# Fitting a nanobody to the helices and loop of a TetR family regulator

A protein surface that mixes small nonpolar residues with histidines, charged groups and exposed backbone poses two problems at once. A binder must fit closely enough to displace water, and it must supply partners for the polar groups it covers. Here the surface belongs to a TetR family transcriptional regulator C-terminal domain-containing protein from Actinomycetes, and the binder is a 112-residue nanobody.

Target sequence: MLAFAAHAIGRSAAARIAGHLHADLPGLERAQLMLEELLPLDEDRRVEVDVWLACRVRSRVDESLAELRGTGWAGERHICRLAVASCHDTPSPEIGKEFADAGMERQAARLHVFMDGLTLQTAAYSRNFTRRASAQSSVKSCAC

Starting nanobody: EVQLVESGGGLVQAGGSLRLSCVASGITSLGGTMAWYRQPPGNERDWVATILFGYPVSADSVKGRFTVSRDNAKNTLYLQMNSLEPEDTATYYCWDNSNQIWGQGTLVTVSS

Predicted complex (target, then binder):
Amino acid sequence: MLAFAAHAIGRSAAARIAGHLHADLPGLERAQLMLEELLPLDEDRRVEVDVWLACRVRSRVDESLAELRGTGWAGERHICRLAVASCHDTPSPEIGKEFADAGMERQAARLHVFMDGLTLQTAAYSRNFTRRASAQSSVKSCAC
Amino acid sequence: EVQLVESGGGLVQAGGSLRLSCVASGITSLGGTMAWYRQPPGNERDWVATILFGYPVSADSVKGRFTVSRDNAKNTLYLQMNSLEPEDTATYYCWDNSNQIWGQGTLVTVSS
Repeated sequence: MLAFAAHAIGRSAAARIAGHLHADLPGLERAQLMLEELLPLDEDRRVEVDVWLACRVRSRVDESLAELRGTGWAGERHICRLAVASCHDTPSPEIGKEFADAGMERQAARLHVFMDGLTLQTAAYSRNFTRRASAQSSVKSCAC
Repeated sequence: EVQLVESGGGLVQAGGSLRLSCVASGITSLGGTMAWYRQPPGNERDWVATILFGYPVSADSVKGRFTVSRDNAKNTLYLQMNSLEPEDTATYYCWDNSNQIWGQGTLVTVSS
């Protein structure tokens, strides 16, 4: 049940992110729009975030969810790499591969940690004033 | 050197089907973000479909009719196009985000 919901949400999120990735947009705007799809910025995305957080917590005690947790983490990291690459107008590495440039890989790692914290804050402690500004700050903090 | 070569285009009647192929050479895997785009006559290039995180996804304009897939053994990305309409007439291109390259395109013409 939880795993099925997580895959359905992953497919829906992938479609929206793909739309932004392939849009003719400035690189910073493209990165921001892709990252915003991971945040609970409206009712539908709030449900998505709640399901993902539930999967993470359950996977600590349910080995059947360990693979989903791992593939979920890898997907999130790759979105962060796509965002960093967009900000620098450079190609992104393949899913599961790091940037050759260690500085860009550090940016992606920092962005991923920041997005996890931002997701938790907006889902658990949300107030209207933090959603858009927080997404923009995430992109800027990763540009170094 | 990375190259993308599309094939499978042609003339088809409305309601018909075609399958396009994009053969990639010089790429060790299709694990990067590869996509199909199309350019209708006199218009800009539009995104059609991609595989992202293992999920085949399509633009709203072709959702339910076009399906992207891949065969990693052949380094080939496919686009299955069903229920074709005259508005689907375009040159179809393969795109590889990791290498920032386009194929040369294959023309699809859908007649009424």

All structures and binding outcomes described here are computed, and none is measured. Residues are numbered sequentially along each chain, without an antibody numbering scheme. Every change is in the binder, and each variant is built from and compared with the best design so far, the incumbent.

## CDR3 and the target loop

The first variant carries p.Asn99Arg, replacing a CDR3 asparagine that has no steady partner. With this change, the modelled complex seems more tightly bound. Arg99 forms a salt bridge with target Glu94, which loses its hydrogen bond to binder Ser29. Binder Thr50 and Ser98 gain hydrogen bonds to target His22 and the Pro93 backbone, respectively. The long, positive side chain probably helps by reaching a carboxylate that asparagine cannot. This variant becomes the incumbent.

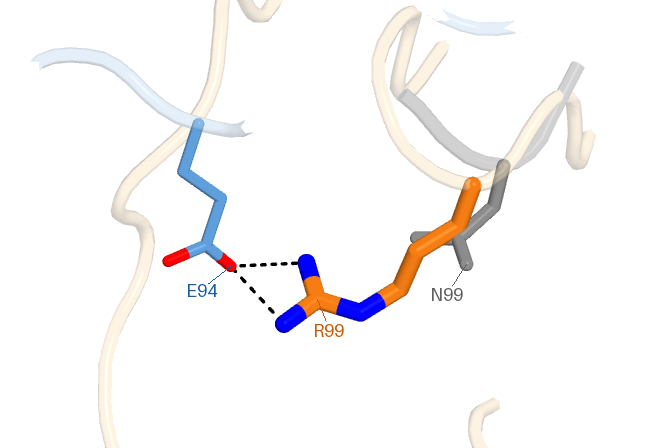
The p.Asn99Arg change beside target Glu94, with the old side chain gray, the new one orange and target residues blue. Dashes in these pictures mark polar contacts in a single prediction; the description keeps to bonds found in a majority of the models.

## The CDRs across the helical face

The next variant combines p.Thr33Ser, p.Tyr55Ile and p.Arg99Asn. Thr33 grazes target Leu21 and His78, Tyr55 lies against target Gly10, Arg11 and Ala14, and Arg99 pairs with target Glu94. The result is a predicted loss of affinity. Ser33 makes only marginal contact, Ile55 keeps just target Arg11, and the salt bridge disappears. Both the reduced helix coverage and the missing charge pair plausibly contribute.

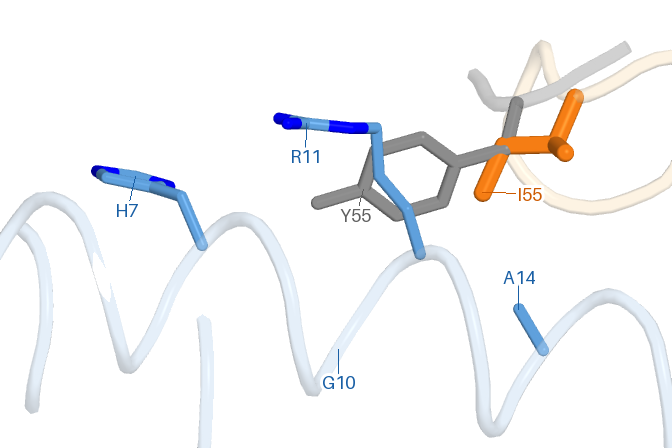
The p.Tyr55Ile change with target His7, Gly10, Arg11 and Ala14.

The changes p.Ala35Asp, p.Thr50Tyr and p.Tyr55Trp enlarge the ring lying on that helix and alter two neighbors of target His22, which Ala35 brushes and Thr50 hydrogen-bonds. After these changes, predicted affinity is far lower. No reliable binding pose emerges, so crowding or a buried charge can only be suspected.

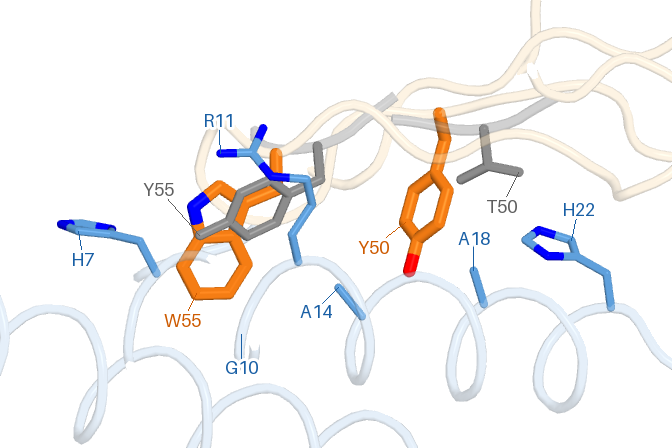
The p.Tyr55Trp and p.Thr50Tyr changes with target His7, Gly10, Arg11, Ala14, Ala18 and His22.

Next come p.Gly32Ala, p.Phe53Tyr and p.Asn97Lys. Gly32 skims target Glu94 and Ile95, Phe53 rests on target Gly75, His78, Ile79 and Ile95, and Asn97 hydrogen-bonds to target Ser92. When these changes enter the binder, predicted affinity falls sharply. The nanobody's placement becomes uncertain, and contacts cannot single out a cause.

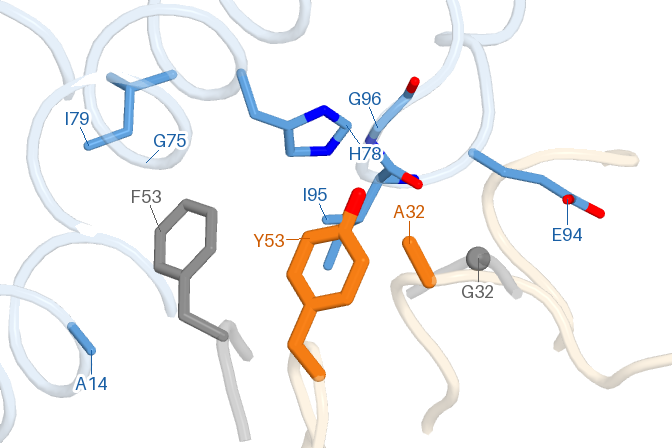
The p.Phe53Tyr and p.Gly32Ala changes, overlaid on the incumbent's pose, near target Gly75, His78, Ile79, Glu94 and Ile95.

Another variant joins p.Gly31Asp, p.Leu52Ile and p.Ser98Met. Gly31 shares a backbone hydrogen bond with target Ile95, Leu52 nestles against target Ala14, Ile17 and Ala18, and Ser98 bonds to the target backbone from Ser92 to Glu94. Modelled association seems to deteriorate greatly. There is no dependable pose to inspect, although methionine lacks the hydroxyl that suits serine to backbone bonding.

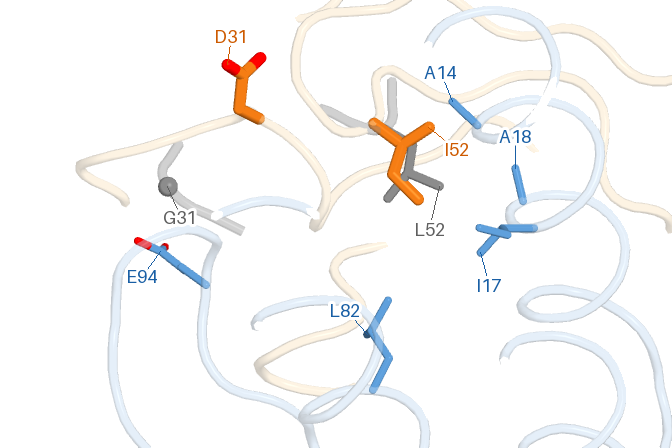
The p.Leu52Ile and p.Gly31Asp changes with target Ala14, Ile17, Ala18, Leu82 and Glu94.

The changes p.Phe53Leu, p.Tyr55Phe and p.Ser98Asn alter the residues touching the target's His78 patch, Gly10 helix and Ser92 loop, respectively. In this variant, predicted recognition is improved over the incumbent. Leu53 keeps target Gly75, His78 and Ile79, while Phe55 adds packing against target His7. Asn98 hydrogen-bonds to target Ser92 and the backbone of Ser92 and Pro93, although binder Asn97 loses its bond to that serine. Broader ring contact and the amide's ability to donate and accept hydrogen bonds may both help. All three changes carry forward.

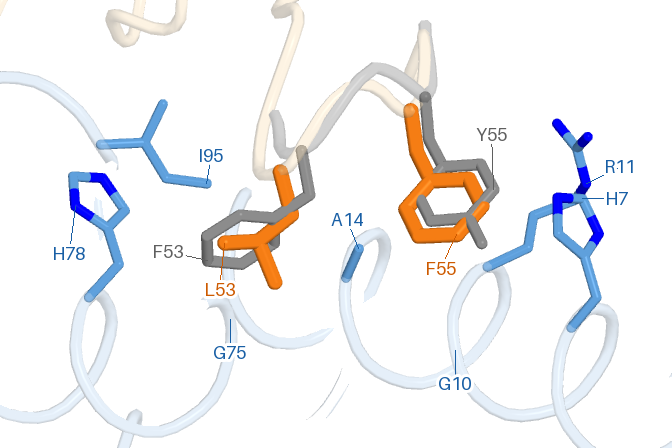
The p.Phe53Leu and p.Tyr55Phe changes with target His7, Gly10, Arg11, Ala14, Gly75, His78 and Ile95.

## The CDR1 rim and the CDR2 patch

With p.Leu30His, p.Gly32Ile and p.Leu53Val, the binder replaces a residue without steady contacts, a glycine skimming the target loop, and the leucine on the target's His78 patch. The modelled complex seems more loosely bound. His30 finds no partner, Ile32 only grazes target Glu94, and Val53 trades target Ile79 for Ile95. The shorter valine may fit less well, but contacts gained and lost elsewhere blur the explanation.

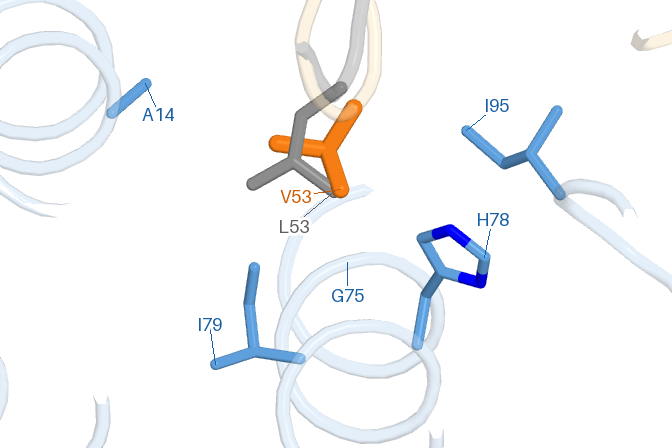
The p.Leu53Val change with target Ala14, Gly75, His78, Ile79 and Ile95.

The single change p.Ser29Leu removes a serine that lightly touches target Glu94. Predicted affinity is roughly at parity, and the incumbent stays. Leu29 makes no lasting contact, suggesting that this position now contributes little.

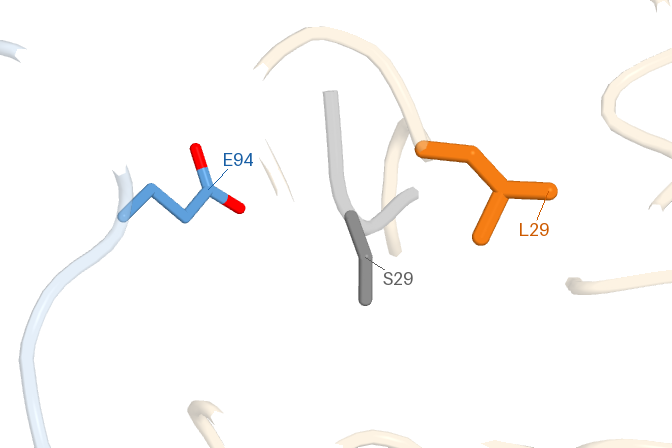
The p.Ser29Leu change beside target Glu94.

The changes p.Leu52Tyr, p.Leu53Glu and p.Val57Asn all fall in CDR2. The leucines cover the patches around target Ile17 and Ile79, and Val57 sits on target Ala15 and Ala18. After these changes, computed affinity is far lower, with no well-defined pose. Polar groups probably pay too much to shed water against this largely nonpolar surface.

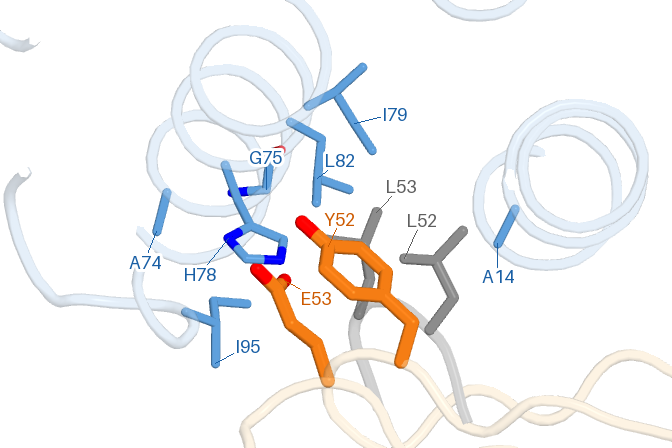
The p.Leu52Tyr and p.Leu53Glu changes, overlaid on the incumbent's pose, near target Ala14, Gly75, His78, Ile79 and Leu82.

On its own, p.Phe55Arg replaces the ring covering target His7, Gly10, Arg11 and Ala14. When arginine goes in, predicted affinity falls steeply. Arg55 keeps the last three contacts but loses target His7 and brings positive charge close to target Arg11. Repulsion, together with loss of the flat ring, is the likely cause.

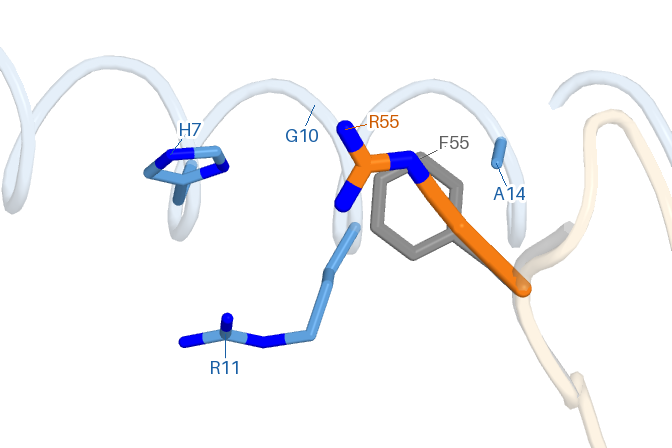
The p.Phe55Arg change with target His7, Gly10, Arg11 and Ala14.

## The CDR3 base and the helix contacts

The change p.Trp95Tyr shrinks a binder ring that just reaches target His22. Modelled association seems to hold, and the incumbent is retained. Tyr95 has no steady partner, while binder Asn97 gains packing against target Leu21 and binder Asn98 a backbone bond with target Ser92. The tryptophan's contact appears dispensable.

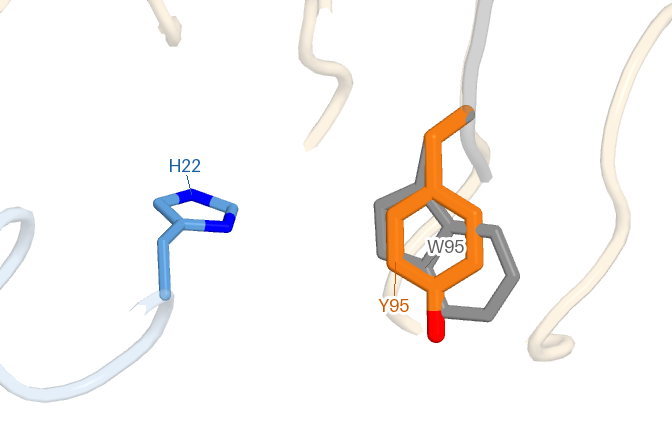
The p.Trp95Tyr change beside target His22.

The next variant combines p.Leu30Val, p.Leu52Asn and p.Val57His. Leu30 has no regular contact, whereas Leu52 and Val57 together cover target Ala14, Ala15, Ile17 and Ala18. Predicted recognition is far poorer than in the incumbent. No trustworthy pose results, but polar side chains again seem ill suited to this alanine-rich stretch.

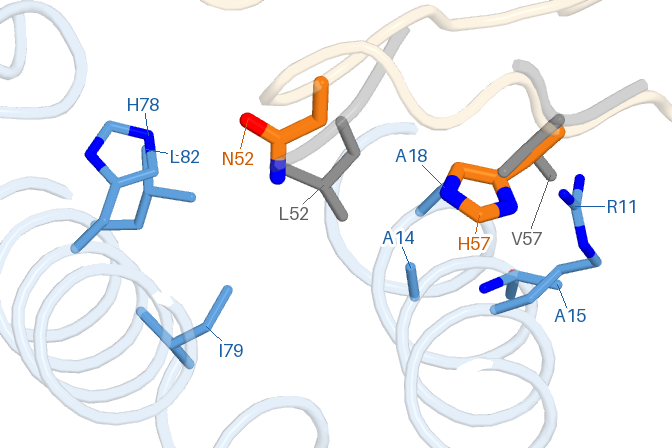
The p.Leu52Asn and p.Val57His changes, overlaid on the incumbent's pose, near target Arg11, Ala14, Ala15, Ala18 and Ile79.

The changes p.Leu52Met, p.Pro56Tyr and p.Arg99Lys replace the leucine on target Ile17, a proline without steady contacts, and the partner of target Glu94. The modelled complex seems far more loosely bound, and its geometry is unresolved. Methionine stays nonpolar and lysine stays positive, so side-chain shape or the proline's loop stiffening may matter.

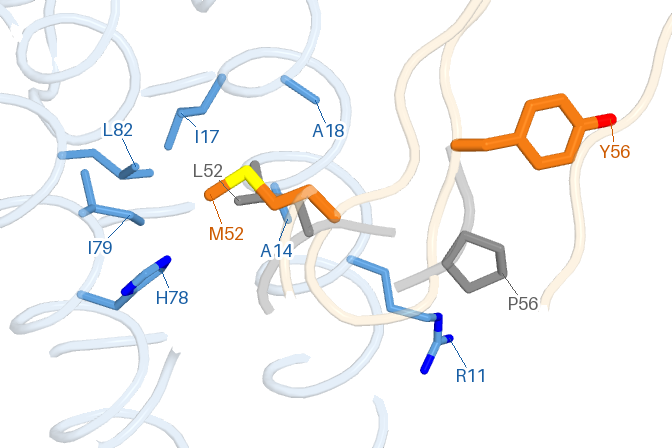
The p.Leu52Met and p.Pro56Tyr changes with target Arg11, Ala14, Ile17, Ala18 and Ile79.

With p.Leu52Ile, p.Leu53Arg and p.Pro56Ser, the same proline changes alongside both leucines that rest on the target helices. The variant gives a large predicted loss of affinity and cannot be placed with confidence. Altered branching, a buried charge and a looser loop are all possible causes.

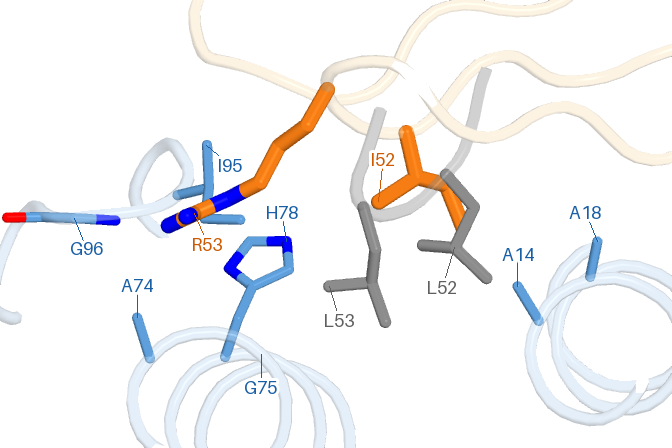
The p.Leu52Ile and p.Leu53Arg changes, overlaid on the incumbent's pose, near target Ala14, Ala18, Gly75, His78 and Ile95.

## Where the target's helices meet its loop

Next are p.Ser29Asn, p.Gly32Glu and p.Leu53Ile. Ser29 and Gly32 brush target Glu94, and Leu53 meets target Gly75, His78 and Ile79. After these changes, predicted affinity is lower. Asn29 has no partner, Glu32 hydrogen-bonds to target His78, and Ile53 adds target Ala14. Binder Asn98, however, loses a bond to the target Ser92 backbone and its packing against target Glu94, which may outweigh the gains.

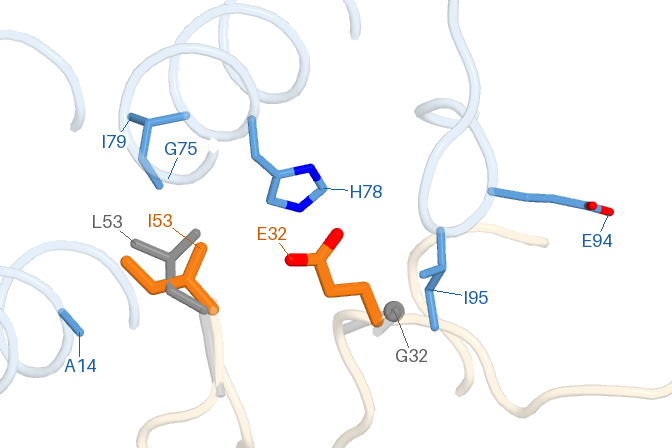
The p.Leu53Ile and p.Gly32Glu changes with target Ala14, Gly75, His78, Ile79, Glu94 and Ile95.

The changes p.Leu30Asp, p.Gly32Pro and p.Asn97Ala affect an unpartnered leucine, the glycine beside the target loop, and an asparagine grazing target Leu21, Leu82 and Ser92. When they enter the binder, predicted affinity falls. The new residues make marginal contact at most, and binder Thr50 loses its hydrogen bond to target His22. Contacts explain little here, though proline may restrict a backbone that needs glycine's freedom.

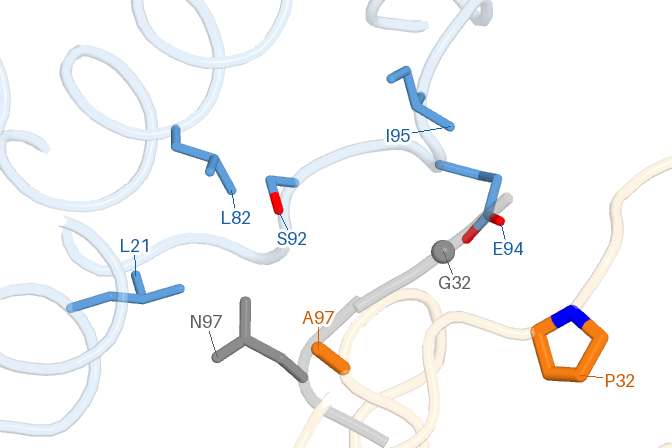
The p.Asn97Ala and p.Gly32Pro changes with target Leu21, Leu82, Ser92, Glu94 and Ile95.

Another variant carries p.Val57Ile, p.Asn97Ile and p.Gln100Arg. Val57 sits on target Ala15 and Ala18, Asn97 makes the light contacts just described, and Gln100 leans on target Pro91. Modelled association seems to improve. Ile57 extends to target Ala14, and Ile97 settles against target Leu21 and His22. Arg100 forms a salt bridge with target Asp89 and bonds to the target backbone at Asp89 and Thr90. Fuller nonpolar packing and another charge pair probably help, though their shares cannot be separated. This variant becomes the incumbent.

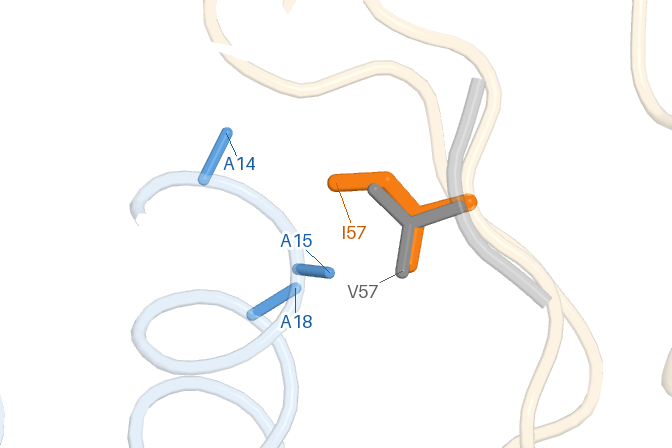
The p.Val57Ile change with target Ala14, Ala15 and Ala18.

The changes p.Ile57Trp, p.Ile97Tyr and p.Asn98Gln enlarge the residues touching the target's alanines, Leu21 and Ser92 loop, respectively. In this variant, predicted recognition is far poorer than in the incumbent. No convincing pose remains, perhaps because these sites lack room for larger side chains.

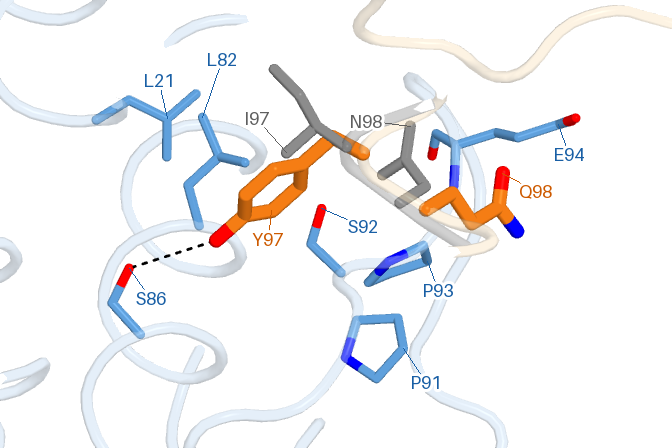
The p.Asn98Gln and p.Ile97Tyr changes with target Leu21, Leu82, Pro91, Ser92, Pro93 and Glu94.

## The whole interface

The best design carries p.Phe53Leu, p.Tyr55Phe, p.Val57Ile, p.Asn97Ile, p.Ser98Asn, p.Asn99Arg and p.Gln100Arg. Its predicted binding is far better than that of the starting nanobody, and its interface is modelled with confidence.

Final sequence: EVQLVESGGGLVQAGGSLRLSCVASGITSLGGTMAWYRQPPGNERDWVATILLGFPISADSVKGRFTVSRDNAKNTLYLQMNSLEPEDTATYYCWDINRRIWGQGTLVTVSS

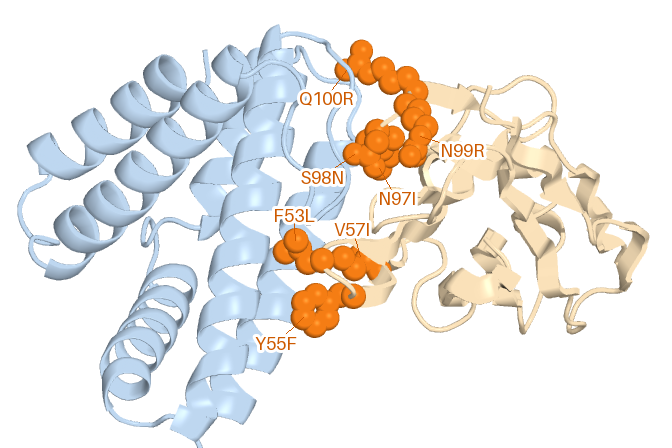
The final complex, with the target pale blue, the binder pale orange and side chains that differ from the start as orange spheres.

Against the helices, the predictions favor nonpolar binder residues of matching size: Leu52, Leu53, Ile57 and Ile97, with the flat ring of Phe55 over target Gly10. Binder Tyr37, Trp47 and Thr50 surround target His22. Against the loop, they favor polar chemistry: binder Asn98 for hydrogen bonds around target Ser92, and binder Arg99 and Arg100 for the target's Glu94 and Asp89.

The clearest thing to avoid is arginine at binder position 55, beside target Arg11. The predictions also disfavor polar or bulkier residues at the nonpolar contacts, and every variant replacing binder Gly32, Leu52 or Pro56 fares worse. Those warnings are less certain, because they rest on changes made in combination.